Researcher: Which surface of the target does the binder cover?

Modeller: It covers a largely hydrophobic helical face, edged with lysines and arginines, and some charged loops beside it. The target is a HAD-IB family hydrolase from a Clostridiales bacterium, possibly one domain of it. All structures and outcomes here are computed, with each change judged from a predicted interface and nothing measured.

Researcher: The target sequence is: MKRKLALFDFDDTMIKGDSIATLVRQFVKQGHMSLPYLMKTLWATLQWKRGKVPVEVAKSMSLSPLNKMGQEQVEQYCKAFVKDHLVPNLYQDAVDKMKAHHEAGDLVLLVSASPYVYLQHLKDALPVDDILATQSNQAHLVTLNVVREDKNRQIKAWLNARGIEADWEASSAYGDSANDLPMLGMVGKPHLVNPKPKTRELGKGIPVLHWK

The starting binder, 63 residues long, is: KKKFTKESAEKFAREILKKVGFDDDDDDDDDLFSFVLLALEVFEERGEEDLFEEFYEKVEKDV

This is the structural model for those sequences.
Amino acid sequence: MKRKLALFDFDDTMIKGDSIATLVRQFVKQGHMSLPYLMKTLWATLQWKRGKVPVEVAKSMSLSPLNKMGQEQVEQYCKAFVKDHLVPNLYQDAVDKMKAHHEAGDLVLLVSASPYVYLQHLKDALPVDDILATQSNQAHLVTLNVVREDKNRQIKAWLNARGIEADWEASSAYGDSANDLPMLGMVGKPHLVNPKPKTRELGKGIPVLHWK
Amino acid sequence: KKKFTKESAEKFAREILKKVGFDDDDDDDDDLFSFVLLALEVFEERGEEDLFEEFYEKVEKDV
């Protein structure tokens, strides 16, 4: 039996801003990341933009303070981070839309380039059926970066592993950026949320929502 | 010593990103700008002018 999906990007779609940048700010503020290391992380991020460093390296450096914590401490830290710094900043319009899909019986998925290690704890606050996000190992090194067409592959793999057949034409998707265009192209009811002019042009014809 | 304030941090972030091919309309580049600006503001708030100078010189040599 076919299921309707509701696919949501997280950063700049469900929430204003970039959650991994917010995490790094908290690491520095709390003394978990030194300023010299912040500079190294920044350098790696710039080198990623210049094509000299893989994005996995830069993201792994952003997560590295977690390596000095035990597994239970990482869980507690990430739960607190989500509760204190992500949940209060969720767009109410986004939460309402997600709840409407949930109440309609749609399968609700967050599909995000942000790290699963903290993002998974949004299940405590949002009616999501699952979260498909950038993966890391126990050393907090990024092993799978979930962007662009990788989002599509992860969604299909998730469905296949569960024996679920999607009603793509009746399914909905929400994203804000060019990274989301492949995911938006999977469904019959795509939406651009608060898109920038270039993304609006690239996604010409896709309905635009203004969430706050 | 270089004069580094919050207002100059935003200017320096834009200069750095322009040197590495920043696109104002690219969402990935906007996230990068926010991250660079965050880092520079932290350096300013903590008075770490030597680290800022080291970073800026590193960028200038690389481009």

The first step puts phenylalanine in place of Leu38, in the binder's second helix. What happens?

Modeller: It is expected to help greatly. Leucine lies against the target's Val24 and Arg25, while phenylalanine meets Arg25 and Val28. The broad ring probably covers the valine and the arginine's hydrocarbon stem better. This becomes the working design.

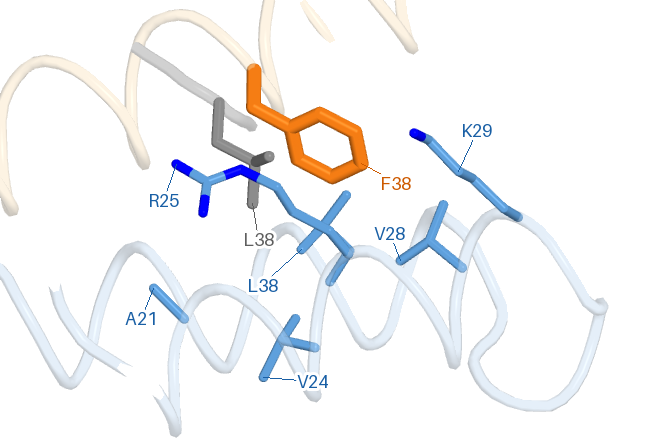
Phenylalanine (orange) in place of binder Leu38 (gray), with target residues including Val24, Arg25 and Val28 in blue. In every panel, a dashed line is a polar contact in that particular model; the text counts only contacts that most of the models share.

Researcher: What about leucine in place of Val20, leucine in place of Phe35 and alanine in place of Asp62?

Modeller: The predicted effect is positive, and all three are kept. Leu20, in the first helix, newly reaches the target's Trp43 and makes a backbone hydrogen bond with its Arg50. Binder Phe22 also settles against target Leu46, Lys49 and Arg50. These gains may outweigh the losses: binder Leu35 retains only target Leu42, and Ala62 gives up a salt bridge to Arg50.

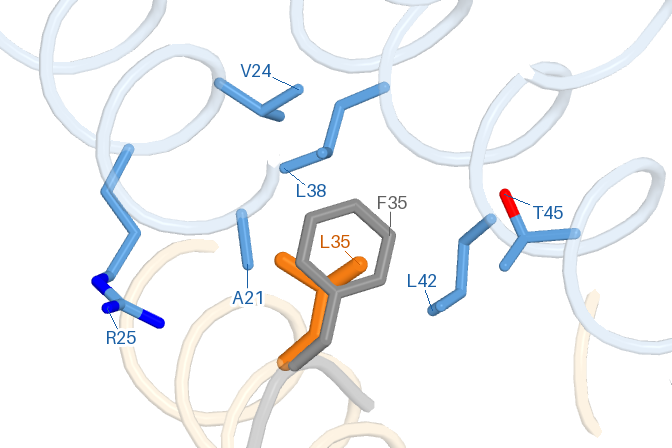
Leucine in place of binder Phe35, with target Ala21, Val24, Leu38 and Leu42.

Researcher: And serine in place of both Asp27 and Asp30, with isoleucine in place of Leu51?

Modeller: That is expected to hurt badly. Ser27 trades a likely repulsion from target Asp176 for a hydrogen bond, but Ser30 cannot keep the salt bridge to target Lys196. In the third helix, Ile51 adds target Met39 to its contacts, while binder Glu54 loses it. The missing bridge or the altered packing could be responsible.

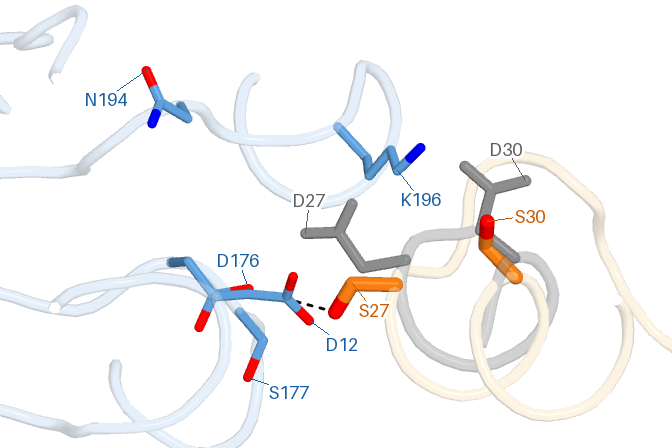
Serines in place of binder Asp27 and Asp30, with target Asp176 and Lys196.

Researcher: Suppose we put glutamine in place of Leu32, serine in place of Leu51 and methionine in place of Glu54.

Modeller: The predicted effect is strongly negative. Gln32 still touches the target's Leu46 and Lys49, and Ser51 its Leu35 and Pro36, but polar groups probably suit these greasy spots poorly. Met54 also loses the glutamate's contact with target Met39.

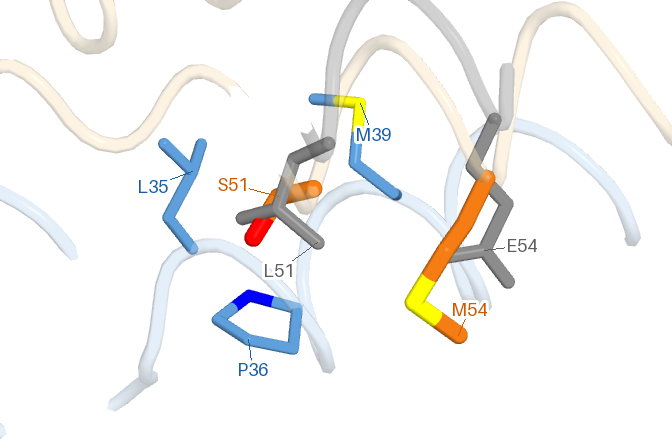
Serine in place of binder Leu51 and methionine in place of Glu54, with target Leu35, Pro36 and Met39.

Researcher: How about glycine in place of Asp31, tyrosine in place of Phe55 and glutamine in place of Lys58?

Modeller: Together they are expected to hurt a great deal. Phe55, in the third helix, spans the target's Met39, Leu42, Trp43 and Leu46, whereas tyrosine shifts to Pro36 and Met39, perhaps because its hydroxyl resists burial. Gln58 only grazes target Trp43, where lysine packs, and Gly31 may loosen the second helix.

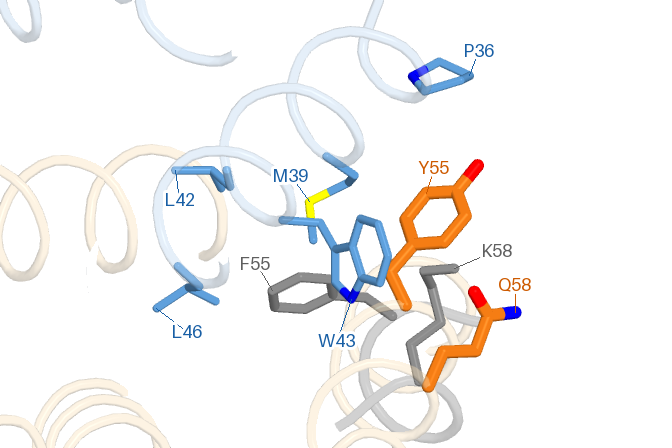
Tyrosine in place of binder Phe55 and glutamine in place of Lys58, with target Pro36, Met39, Leu42, Trp43 and Leu46.

Researcher: What comes of proline in place of Asp24 and arginine in place of Glu48, both in loops?

Modeller: The pair is expected to help and joins the working design. The contacts do not explain why: position 24 has no lasting partner either way, Arg48 rests on target Leu35 as glutamate does, and binder Asp28 loses a salt bridge to target Lys49. Proline might stiffen its loop.

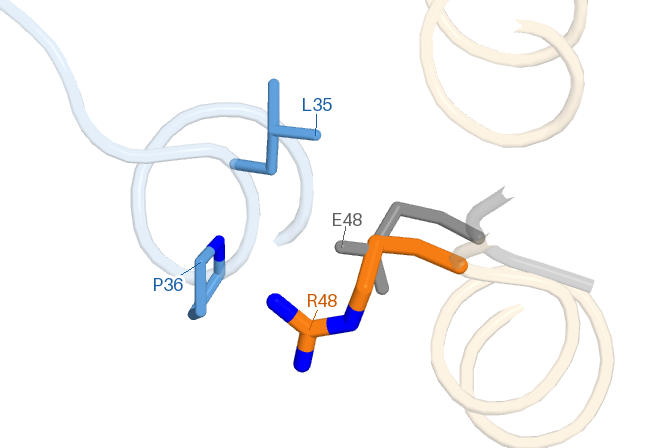
Arginine in place of binder Glu48, with target Leu35 and Pro36.

Researcher: And glutamate in place of Asp28, with serine in place of Glu54?

Modeller: The predicted effect is neutral, so neither is kept. The longer Glu28 reaches target Lys198, which aspartate only brushes, while Ser54 nearly lets go of target Met39. These may be minor contacts, or they may cancel.

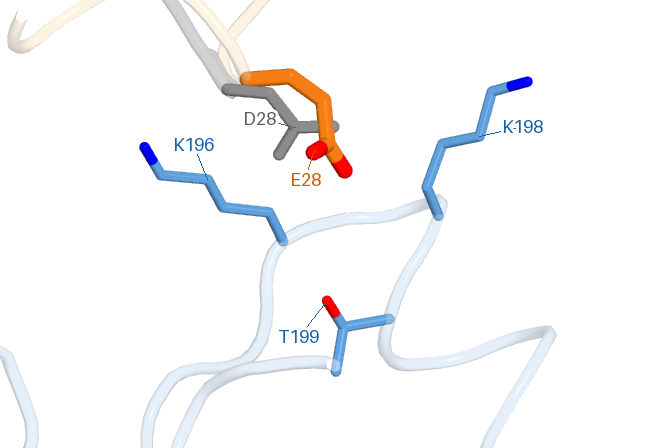
Glutamate in place of binder Asp28, with target Lys196 and Lys198.

Researcher: What about tyrosine in place of Leu32 and asparagine in place of Arg48?

Modeller: They are expected to hurt severely. Tyrosine keeps the target's Leu46 and Lys49 and adds Thr45 and Trp48, but touching more need not mean fitting better. The shorter Asn48 also all but loses target Leu35, so either substitution could be costly.

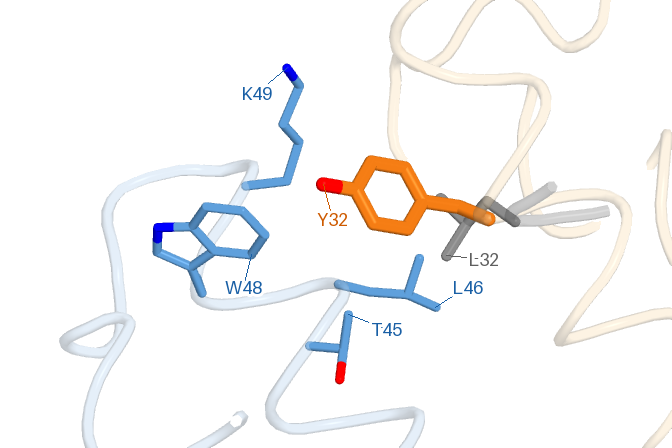
Tyrosine in place of binder Leu32, with target Thr45, Leu46, Trp48 and Lys49.

Researcher: Take asparagine in place of Asp31, threonine in place of Val36 and serine in place of Ala39.

Modeller: Little change is expected, and the working design stands. Asp31 sits near the like charges of target Asp12 and Asp18, and asparagine removes that repulsion and hydrogen-bonds to Asp12. Thr36 keeps target Leu42 but loses Leu46, and Ser39 stays on target Leu38. Their added polarity might offset any gain.

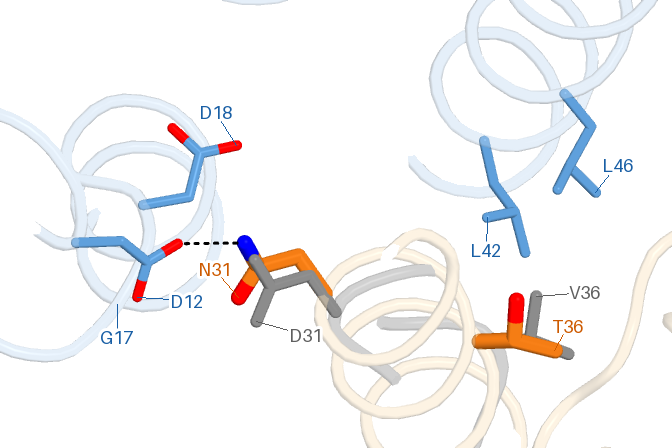
Asparagine in place of binder Asp31 and threonine in place of Val36, with target Asp12, Asp18, Leu42 and Leu46.

Researcher: What if asparagine in place of Asp31 comes with tryptophan in place of Phe43?

Modeller: The predicted effect is neutral, and both are set aside. Asn31 again bonds to target Asp12. The binder's tryptophan covers target Leu35 and Met39 as phenylalanine does, adding a hydrogen bond to that leucine's backbone, without evident benefit.

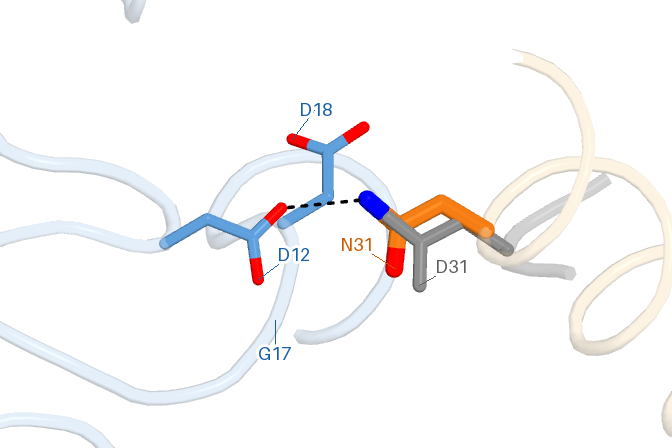
Asparagine in place of binder Asp31, with target Asp12, Gly17 and Asp18.

Researcher: And asparagine in place of Asp31 with tyrosine in place of Phe33 and threonine in place of Val42?

Modeller: This is expected to make no real difference, so nothing is adopted. Neither ring at 33 engages the target, and Thr42 touches target Leu35 as valine does. Asn31 bonds to target Asp12 once more, so relieving that repulsion seems worth little across these combinations.

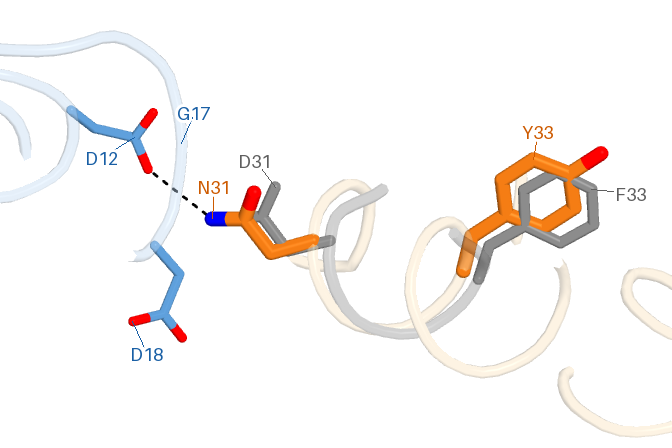
Asparagine in place of binder Asp31 and tyrosine in place of Phe33, with target Asp12, Gly17 and Asp18.

Researcher: How does the binder fare with phenylalanine in place of Leu32 and methionine in place of both Leu35 and Leu51?

Modeller: The predicted effect is negative. Phe32 spreads onto target Thr45 and Trp48, Met35 leaves target Leu42 for Ala21, Val24 and Arg25, and Met51 adds target Met39. Meanwhile binder Phe43 loses Met39, and Phe55 loses target Leu46. The larger or longer side chains may displace useful packing nearby.

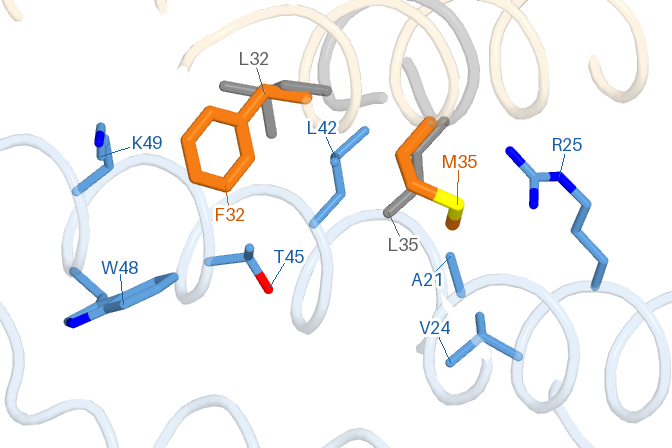
Phenylalanine in place of binder Leu32 and methionine in place of Leu35, with target Ala21, Val24, Leu42, Thr45 and Trp48.

Researcher: What about leucine in place of the binder's Phe38, on its own?

Modeller: Going back is expected to hurt. Leucine returns to target Val24 and Arg25 and gives up Val28, while the distant binder Leu20 loses target Trp43 and its bond with Arg50. Both isolated comparisons favor the ring, which may help seat the whole binder.

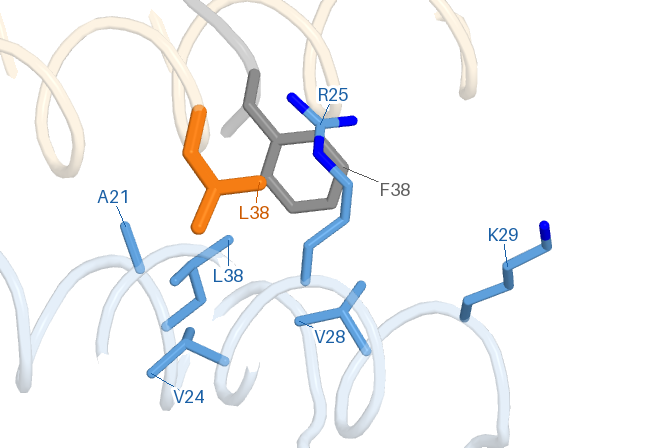
Leucine in place of binder Phe38, with target Val24, Arg25 and Val28.

Researcher: And tyrosine in place of Phe22, leucine in place of Phe43 and aspartate in place of Ala62?

Modeller: The predicted effect is negligible, and none is carried forward. Tyr22 adds hydrogen bonds to the target backbone at Leu46 and Arg50, Asp62 forms salt bridges with target Arg50 and Lys52, and Leu43 keeps the ring's partners. Such polar links may gain little in competition with water, and binder Phe55 loses target Leu46.

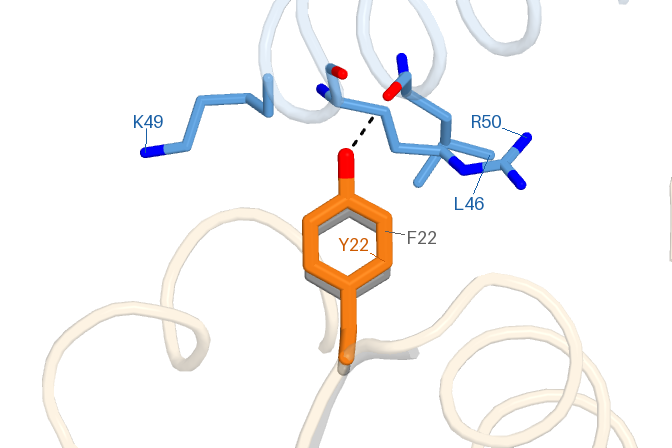
Tyrosine in place of binder Phe22, with target Leu46, Lys49 and Arg50.

Researcher: What follows from alanine in place of Leu17 and valine in place of Phe55?

Modeller: The step is expected to hurt. Valine holds only target Met39, abandoning Leu42, Trp43 and Leu46, probably because it is too short. Leu17 merely skims target Leu46 and alanine misses it, though the leucine could also support the binder's fold.

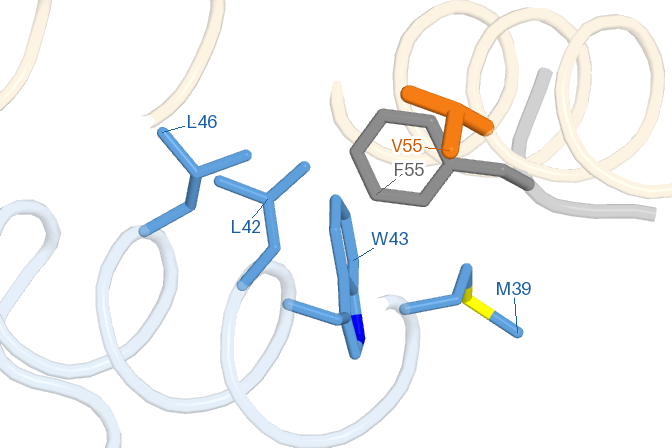
Valine in place of binder Phe55, with target Met39, Leu42, Trp43 and Leu46.

Researcher: Consider phenylalanine in place of Leu20, isoleucine in place of Leu51 and methionine in place of Phe55.

Modeller: The predicted effect is large and negative. Phe20 loses target Trp43 and the backbone bond with Arg50, and Met55 loses target Trp43 and Leu46. Ile51 again adds target Met39, but binder Phe22 slips off Leu46 and Arg50. Thinner coverage of this target helix is a plausible cause.

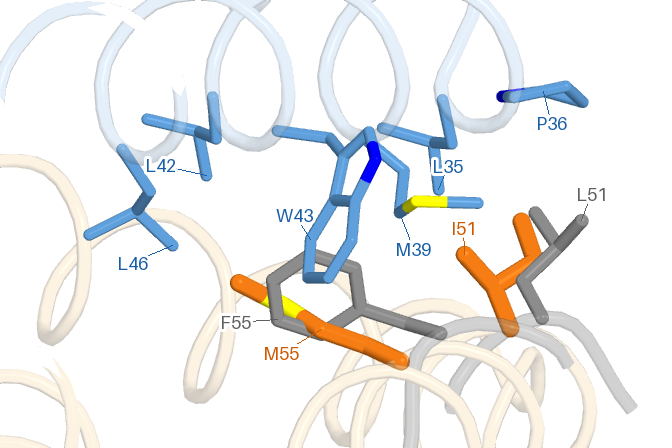
Methionine in place of binder Phe55 and isoleucine in place of Leu51, with target Leu35, Met39, Trp43 and Leu46.

Researcher: What about glutamine in place of Ser8, alanine in place of Glu45 and glycine in place of Glu57?

Modeller: They are expected neither to help nor to hurt, and are left out. None of these positions, one in each helix, touches the target consistently before or after, which may explain the tolerance.

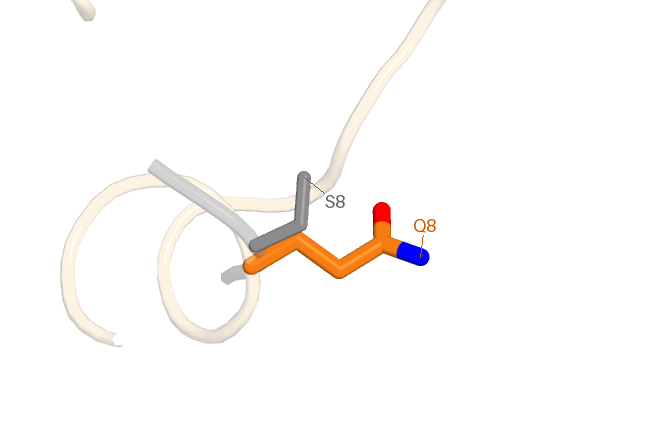
Glutamine in place of binder Ser8, with no target residue near enough to draw.

Researcher: And tyrosine in place of Asp29, threonine in place of Val36 and tryptophan in place of Phe43?

Modeller: The predicted effect is positive, and all three stay. Tyr29 just brushes target Lys196, where aspartate has no firm partner. Thr36 loses target Leu46, and binder Trp43 hydrogen-bonds to the backbone of target Leu35. Nearby, binder Pro24 gains a backbone bond with Lys196, and Asp27 leaves that lysine for target Ser177 and Ala178. Since Thr36 and Trp43 each appear in neutral steps, Tyr29 or the combination may matter, but no variant separates them.

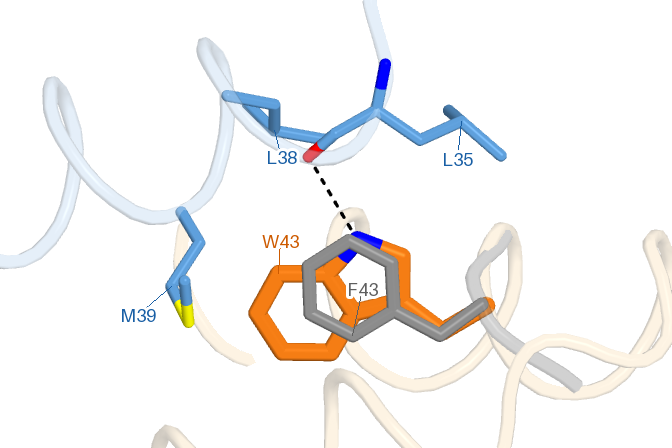
Tryptophan in place of binder Phe43, with target Leu35, Leu38 and Met39.

Researcher: Which design comes out best overall?

Modeller: That one, with a confidently predicted interface and a large expected improvement over the start. Its sequence is: KKKFTKESAEKFAREILKKLGFDPDDDDYDDLFSLTLFALEVWEERGREDLFEEFYEKVEKAV

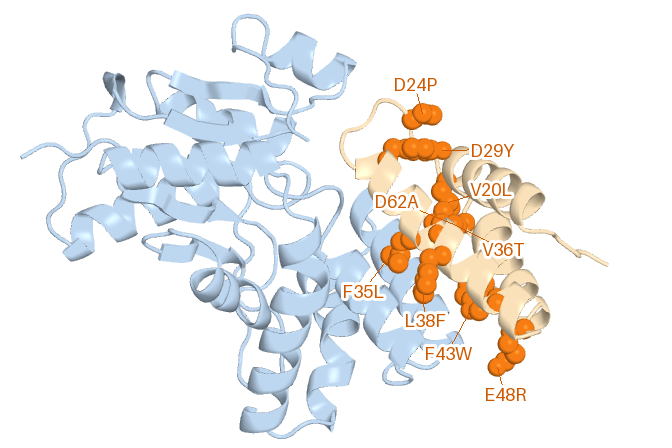
The final complex, with the target pale blue, the binder pale orange and side chains that differ from the start as orange spheres.

Researcher: So what does this target want from a binder?

Modeller: The predictions favor well-fitted hydrophobic side chains along its helical face. The firmest case is phenylalanine at binder position 38, against target Arg25 and Val28. They also favor Phe55 across the target's Met39 to Leu46, Leu20 and an aromatic residue at 22 near its Leu46 and Arg50, Leu32 against its Leu46 and Lys49, and Leu51 on its Leu35 and Pro36. An acid at binder position 30 appears to suit target Lys196. These preferences come from grouped substitutions, so they are less certain.

The predictions argue against polar or aromatic replacements for binder Leu32, and against replacing Leu51 or trading Phe55 for something smaller or more polar. Extra hydrogen bonds and salt bridges bring no dependable gain, and added contacts can accompany a worse prediction when the central packing is disturbed.